The target is a protein of unassigned function from Methylobacteriaceae, and the sequence studied may represent only one of its domains.

Target sequence: MFRRPLSPTRLVRAAVLGAALLSTSTAAEARRAALRADVEGYAMAACLTRQDVPYLREQGHLWGNAILQRGHGSVEDWTTLADAVGAAAARQTMSMARGDGAVHDALKPMPLLFCHELVRSPAVRAAKVRAMRHLAPDYR

Starting minibinder sequence: SIREALLEEARSDIEVLRRLDSRAARRLERWLQRLIAKVESGEIRDDMDLGNHAFLARFEFRKVLRAEARR

A model of the two together, with the target as the first chain:
């Protein structure tokens, strides 16, 4: 039993529908990417606000505030993520490196590397997934 | 002080939020109660941290009021 070929009108309708679906998928990808970028950034910012370096704390506050000022979601959802980052930071050992050249310099802390590793830890990855789930409706 | 100003403003904002009938107002009220607890316990004590939270509290309060005015 042969299927009838699609008429020119049906081909045009199929092409228009296909283009509309692709456009919707691209917009959804952009929203998901924006959400992911903000959650990743907020987790890093939350870690920086806890470092014993005033410049890093200031940068963390400025970064987190910039994300919140985009107006997505409730401050409660973002604070839940920040609290999880803080709890993880309290448990994780500071990353250390040998200082350059000085005989009496033993080890120096690396708070930027510490935060990079912390936000990739299992606990913070799980917290970021929860944050993205809760915040997703607010990125539409 | 920044600490005293934050606590006074947060408590005042809570009273305003309690008069509003919205989910956003309830969520912000709860967040402000937690903020007060963190400041009173000393979890947030550095002036930079206090100032940042005061700014966020003010920003979020205006956002809730704007949403309420649009209802």
């Amino acid at each position: 039993m042969f299927r009838r070929p699609l008429s020119p009108t049906r081909l045009v309708r199929a092409a228009v529908l296909g283009a509309a679906l692709l456009s919707t998928s691209t917009a959804a990808e952009a929203r998901r990417a924006a959400l992911r970028a903000d959650v990743e950034g907020y987790a890093m910012a939350a870690c920086l606000t806890r470092q014993d370096v005033p410049y890093l704390r200031e940068q963390g506050h400025l970064w987190g505030n910039a994300i919140l000022q985009r107006g997505h979601g409730s401050v409660e959802d973002w604070t839940t993520l920040a609290d999880a980052v803080g709890a993880a930071a309290a448990r994780q050992t500071m990353s250390m490196a040998r200082g350059d050249g000085a005989v009496h310099d033993a080890l120096k802390p690396m708070p930027l590397l510490f935060c990079h590793e912390l936000v990739r830890s299992p606990a913070v990855r799980a917290a970021k997934v929860r944050a993205m789930r809760h915040l997703a409706p607010d990125y539409r | 002080s920044i600490r005293e100003a934050l606590l006074e403003e947060a408590r005042s904002d809570i009273e305003v939020l309690r008069r509003l009938d919205s989910r956003a107002a309830r969520r912000l009220e709860r967040w402000l109660q937690r903020l007060i607890a963190k400041v009173e316990s000393g979890e947030i004590r550095d002036d930079m941290d206090l100032g940042n939270h005061a700014f966020l509290a003010r920003f979020e309060f205006r956002k809730v009021l704007r949403a309420e005015a649009r209802r």

The site comprised a helical stretch from R50 to Q69, a loop from G71 to S74, and an acidic helical face carrying V75, E76, D77, T79 and D83. Helix 2 of the 71-residue binder met the acidic face with basic side chains and W31, while helix 3 ran from target R57 to the loop and V75. All structures and binding effects described here were computed, not measured. Each trial mutated the best binder so far, termed the template.

## Trial 1: Positions 49, 56, 60 and 63

The D49→N, L56→W, E60→I and K63→S variant's predicted engagement with the target faded sharply. The original residues had hydrogen-bonded to target H61 (D49) and the G73 backbone (K63), and lain against L68 (L56) and V75 (E60). The variant could not be placed reliably, and no single mutation could be blamed.

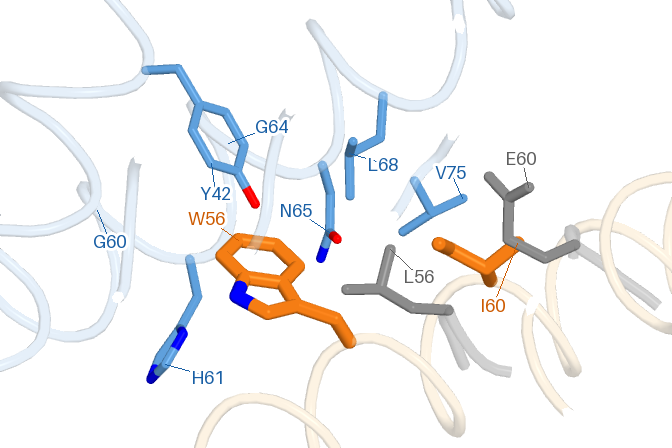
L56→W and E60→I near target H61, N65, L68 and V75, with old side chains gray, new ones orange and target residues blue. Here and below, any dashes link polar atoms that lie close in one sampled model; the text follows the consensus of the predictions, so the two can differ.

## Trial 2: Positions 2, 47, 51 and 52

Together, I2→L, D47→P, G51→D and N52→Y made for a much worse predicted binder. Only N52 had held steady contacts, hydrogen-bonding to target H61 and N65. Tyrosine may have crowded that spot, or proline disturbed helix 3, but no dependable bound structure emerged to test either idea.

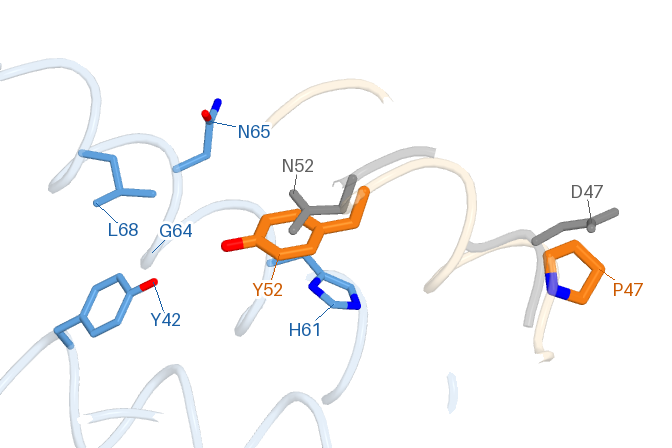
N52→Y and D47→P near target H61, N65 and L68.

## Trial 3: Positions 27, 52, 56 and 68

For R27→K, N52→H, L56→A and E68→D, predicted binding was up, and all were carried forward. The H52 ring rested against target H61 and L62, with a backbone hydrogen bond to N65. K27 touched target E76 without arginine's salt bridges, A56 only grazed N65 and L68, and D68 stayed clear. Binder D46 also paired with target R57. A closer fit of helix 3 was plausible, although no mutation was isolated.

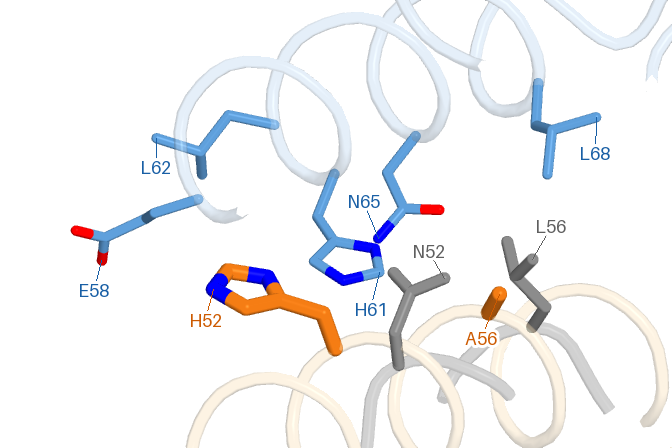
N52→H and L56→A beside target H61, L62, N65 and L68.

## Trial 4: Positions 43, 52, 55 and 56

With E43→W, H52→K, F55→N and A56→Y, the binder was expected to bind far less strongly, and its placement became uncertain. The mutations removed the rings lying against target H61 and L62 (H52) and N65 and Q69 (F55), while adding bulk at two marginal contacts. Either could have spoiled the fit.

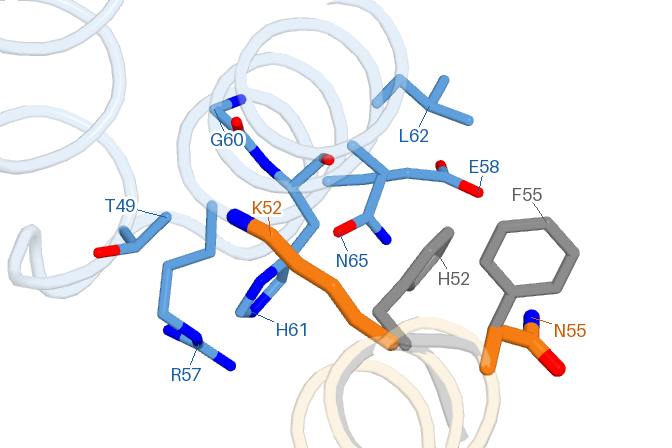
H52→K and F55→N, overlaid on the earlier design's pose, near target H61, L62 and N65.

## Trial 5: Glycine at position 60

Introduced into the template, E60→G impaired predicted binding. Glutamate had rested on target V75, which glycine scarcely reached, and binder K63 lost its packing against target G71. New salt bridges from helix 2 did not compensate. Glycine may also have loosened helix 3.

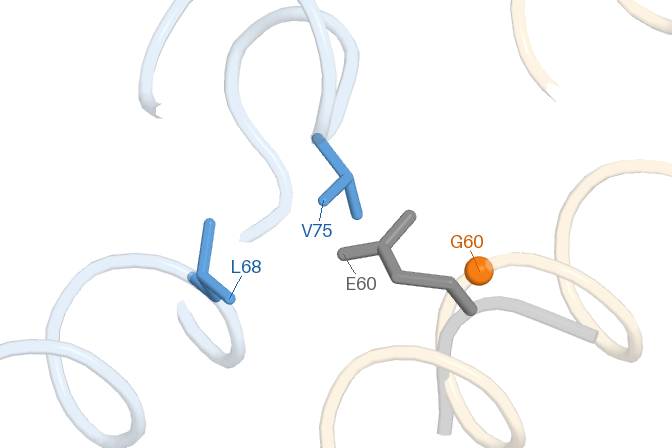
E60→G beside target L68 and V75.

## Trial 6: Arginine at position 63

The K63→R variant's computed engagement weakened greatly. Arginine kept lysine's charge and its hydrogen bonds to the backbone of target G71 and G73, so local contacts did not explain the loss. Binder R34 and D49 lost contacts with target D83 and R57, respectively, perhaps because the larger group shifted the binder.

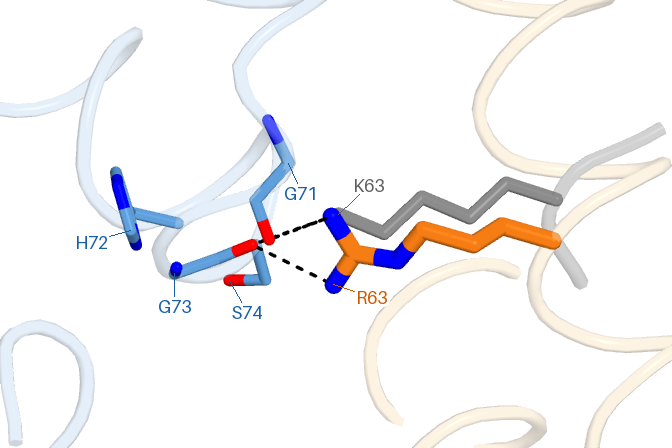
K63→R at the target loop from G71 to S74.

## Trial 7: Tryptophan at position 53

H53→W yielded a better predicted binder and was retained. Histidine had hardly reached target H61, whereas tryptophan lay against it. The broader indole ring probably buried more of that histidine's surface.

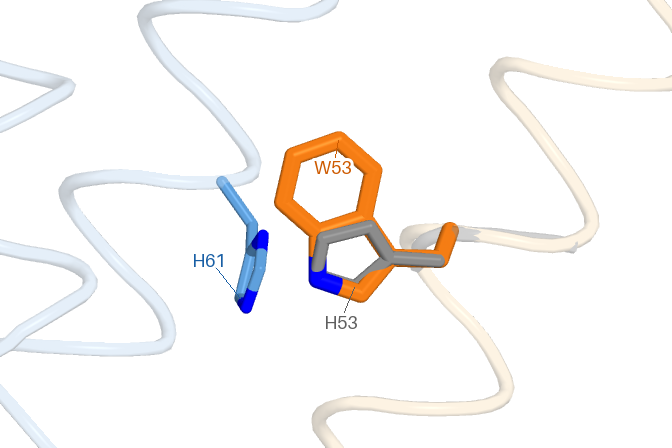
H53→W beside target H61.

## Trial 8: Histidine at position 28

Predicted binding rose with L28→H, which joined the template. Both residues only brushed target V75, so the benefit appeared indirect. Binder K27 gained a hydrogen bond to target S74 and a salt bridge with D77, and binder W31 reached target E76, suggesting that helix 2 had settled differently.

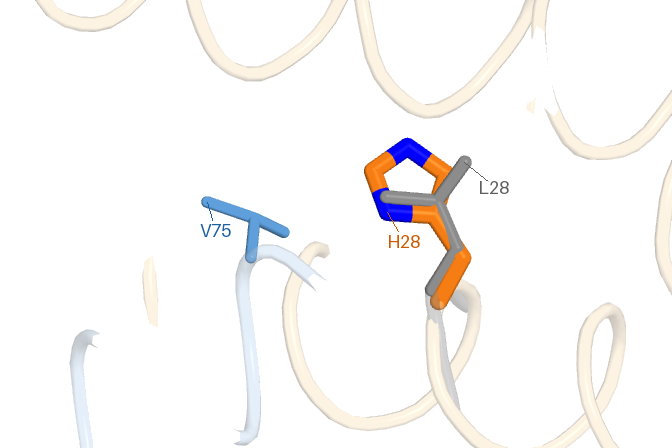
L28→H beside target V75.

## Trial 9: Tyrosine at position 59

Mutated by F59→Y, the binder was predicted to bind about as strongly, and the template stood. The ring still covered target L68 and Q69, and tyrosine added a hydrogen bond to the Q69 backbone. That bond may merely have replaced one to water.

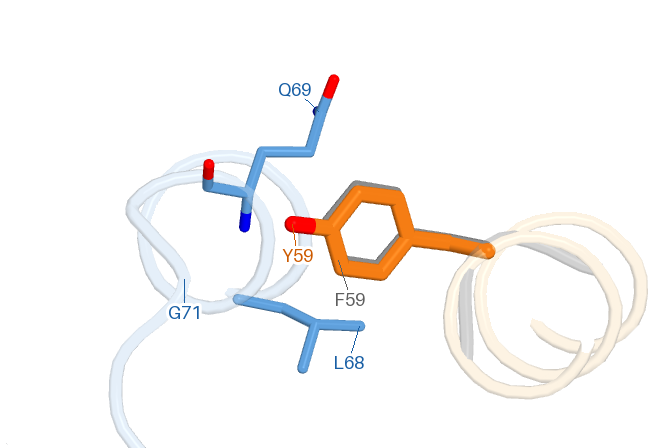
F59→Y beside target L68, Q69 and G71.

## Trial 10: Isoleucine at position 60

E60→I severely impaired modelled binding. In this template, glutamate lay against target S74 and V75 and hydrogen-bonded to the V75 backbone. Isoleucine kept only the V75 packing, while binder K27 lost its salt bridge to target D77 and W31 its hydrogen bond to T79. The carboxylate seemed to help position helix 2 as well.

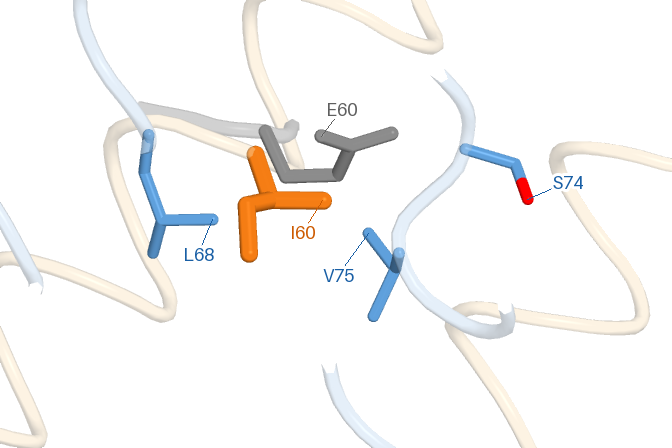
E60→I beside target L68, S74 and V75.

## Trial 11: Positions 27, 38, 59 and 63

Engagement was predicted to fall steeply for K27→Y, K38→N, F59→S and K63→Y. The lysines had bonded to target S74 and D77 (K27), D83 (K38) and the loop backbone (K63), while F59 covered L68 and Q69. No credible complex resulted, and the loss of charge could not be separated from that of the ring.

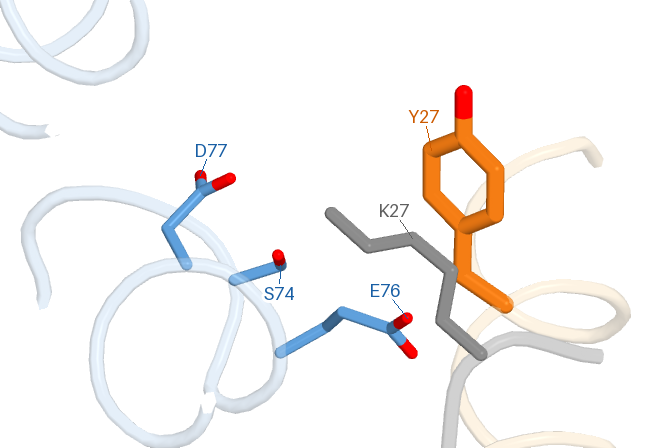
K27→Y beside target S74, E76 and D77.

## Trial 12: Threonine at position 27

K27→T left predicted binding essentially unchanged and was not adopted. Threonine still touched target E76 but gave up lysine's bonds to S74 and D77. These evidently contributed little, perhaps because water competed for them.

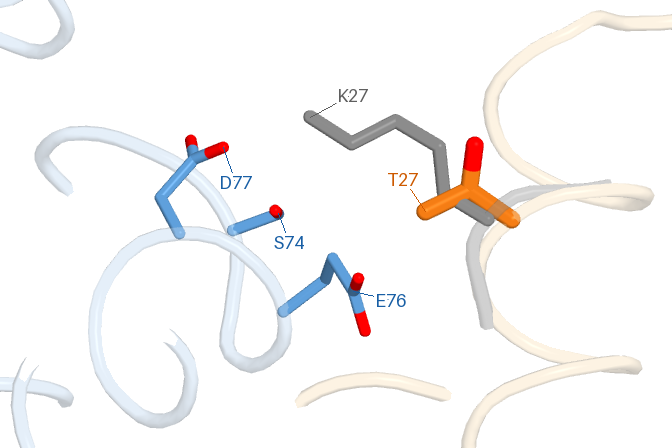
K27→T beside target S74, E76 and D77.

## Trial 13: Aspartate at position 34

For R34→D, predicted binding was roughly flat, and the template was kept. Arginine had formed a salt bridge with target E76 in the starting design but now only skimmed it, and aspartate made no lasting contact. This detachment probably explained why charge reversal was tolerated near an acidic surface.

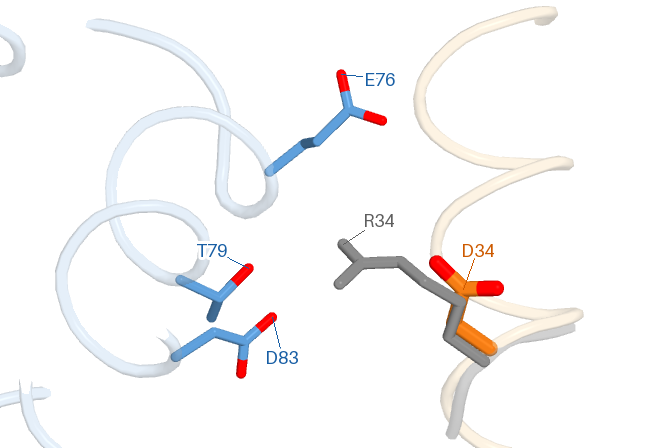
R34→D near target E76, T79 and D83.

## Trial 14: Glutamate at position 59

With F59→E, the binder was expected to hold the target much less strongly. Glutamate lost the ring's contact with target L68 and Q69, and packing by binder M48 and D49 also diminished. Given that tyrosine was tolerated, this patch appeared to need a broad, largely nonpolar side chain.

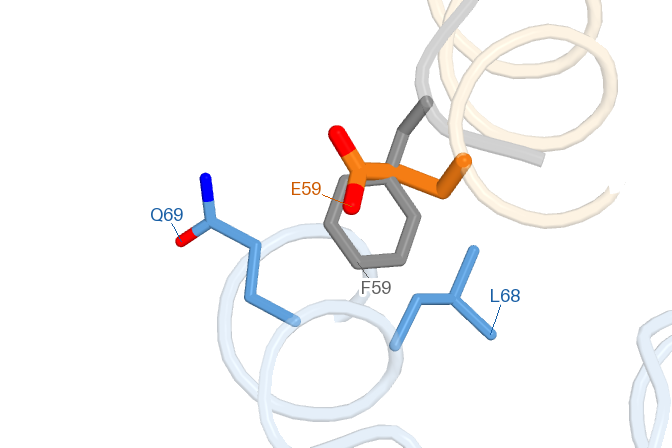
F59→E beside target L68 and Q69.

## Trial 15: Lysine at position 60

Placed in the template, E60→K greatly reduced predicted binding and left no well-defined complex. Lysine cannot accept a hydrogen bond as glutamate presumably did from the target V75 backbone, and it added positive charge near binder K63. Like glycine and isoleucine, it pointed to a need for the carboxylate.

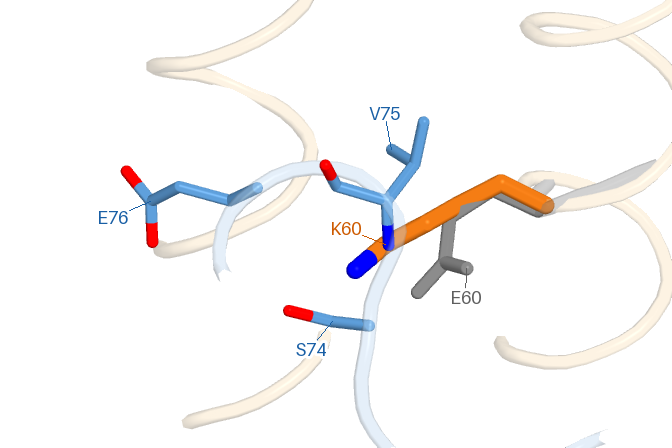
E60→K, overlaid on the earlier design's pose, near target S74, V75 and E76.

## Trial 16: Positions 27, 43, 55 and 60

The K27→R, E43→M, F55→Y and E60→F variant's predicted engagement declined markedly. F60 contacted target L68, S74, V75 and W78 but lacked the backbone hydrogen bond, and Y55 gained a hydrogen bond to Q69. R27 only grazed the target, M43 stayed clear, and binder D49 lost its salt bridge with target R57. Earlier trials made position 60 the likeliest cause, though it was not isolated here.

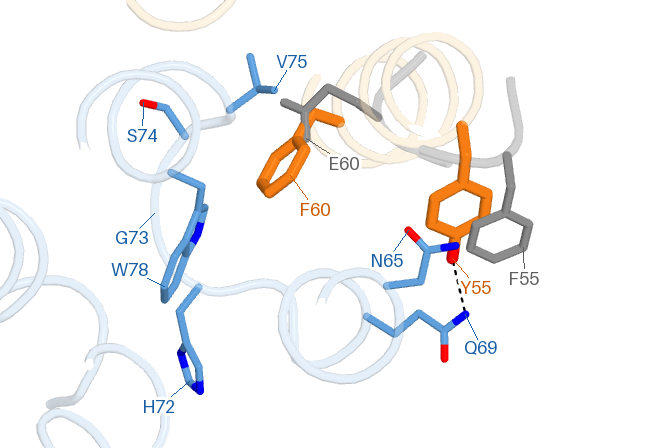
E60→F and F55→Y near target N65, Q69, S74, V75 and W78.

## The final design

The best design came from trial 8 and carried R27→K, L28→H, N52→H, H53→W, L56→A and E68→D. It had a confidently modelled interface and was predicted to bind far better than the starting design.

Final sequence: SIREALLEEARSDIEVLRRLDSRAARKHERWLQRLIAKVESGEIRDDMDLGHWAFAARFEFRKVLRADARR

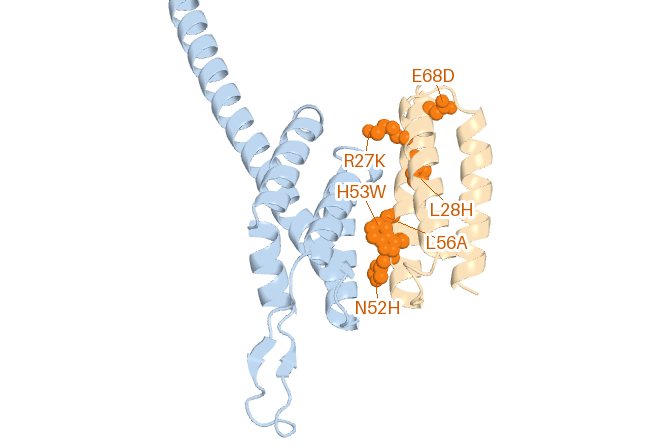
The final complex, with the target pale blue, the binder pale orange and side chains differing from the start as orange spheres.

The predictions favored an interface carried largely by binder helix 3: tryptophan at 53 against target H61, phenylalanine or tyrosine at 59 over L68 and Q69, glutamate at 60 reaching the V75 backbone, and lysine at 63 against the glycine loop. H52, F55 and a small residue at 56 belonged to the preferred arrangement but were never tested singly. Nor were binder M48, D46 and D49 around target R57, or R30, W31 and K38 on the acidic face. On helix 2, histidine was favored over leucine at 28, while positions 27 and 34 did not need a positive charge. The predictions argued against replacing E60, even with a hydrophobic residue making more contact, and against glutamate at 59 or arginine at 63.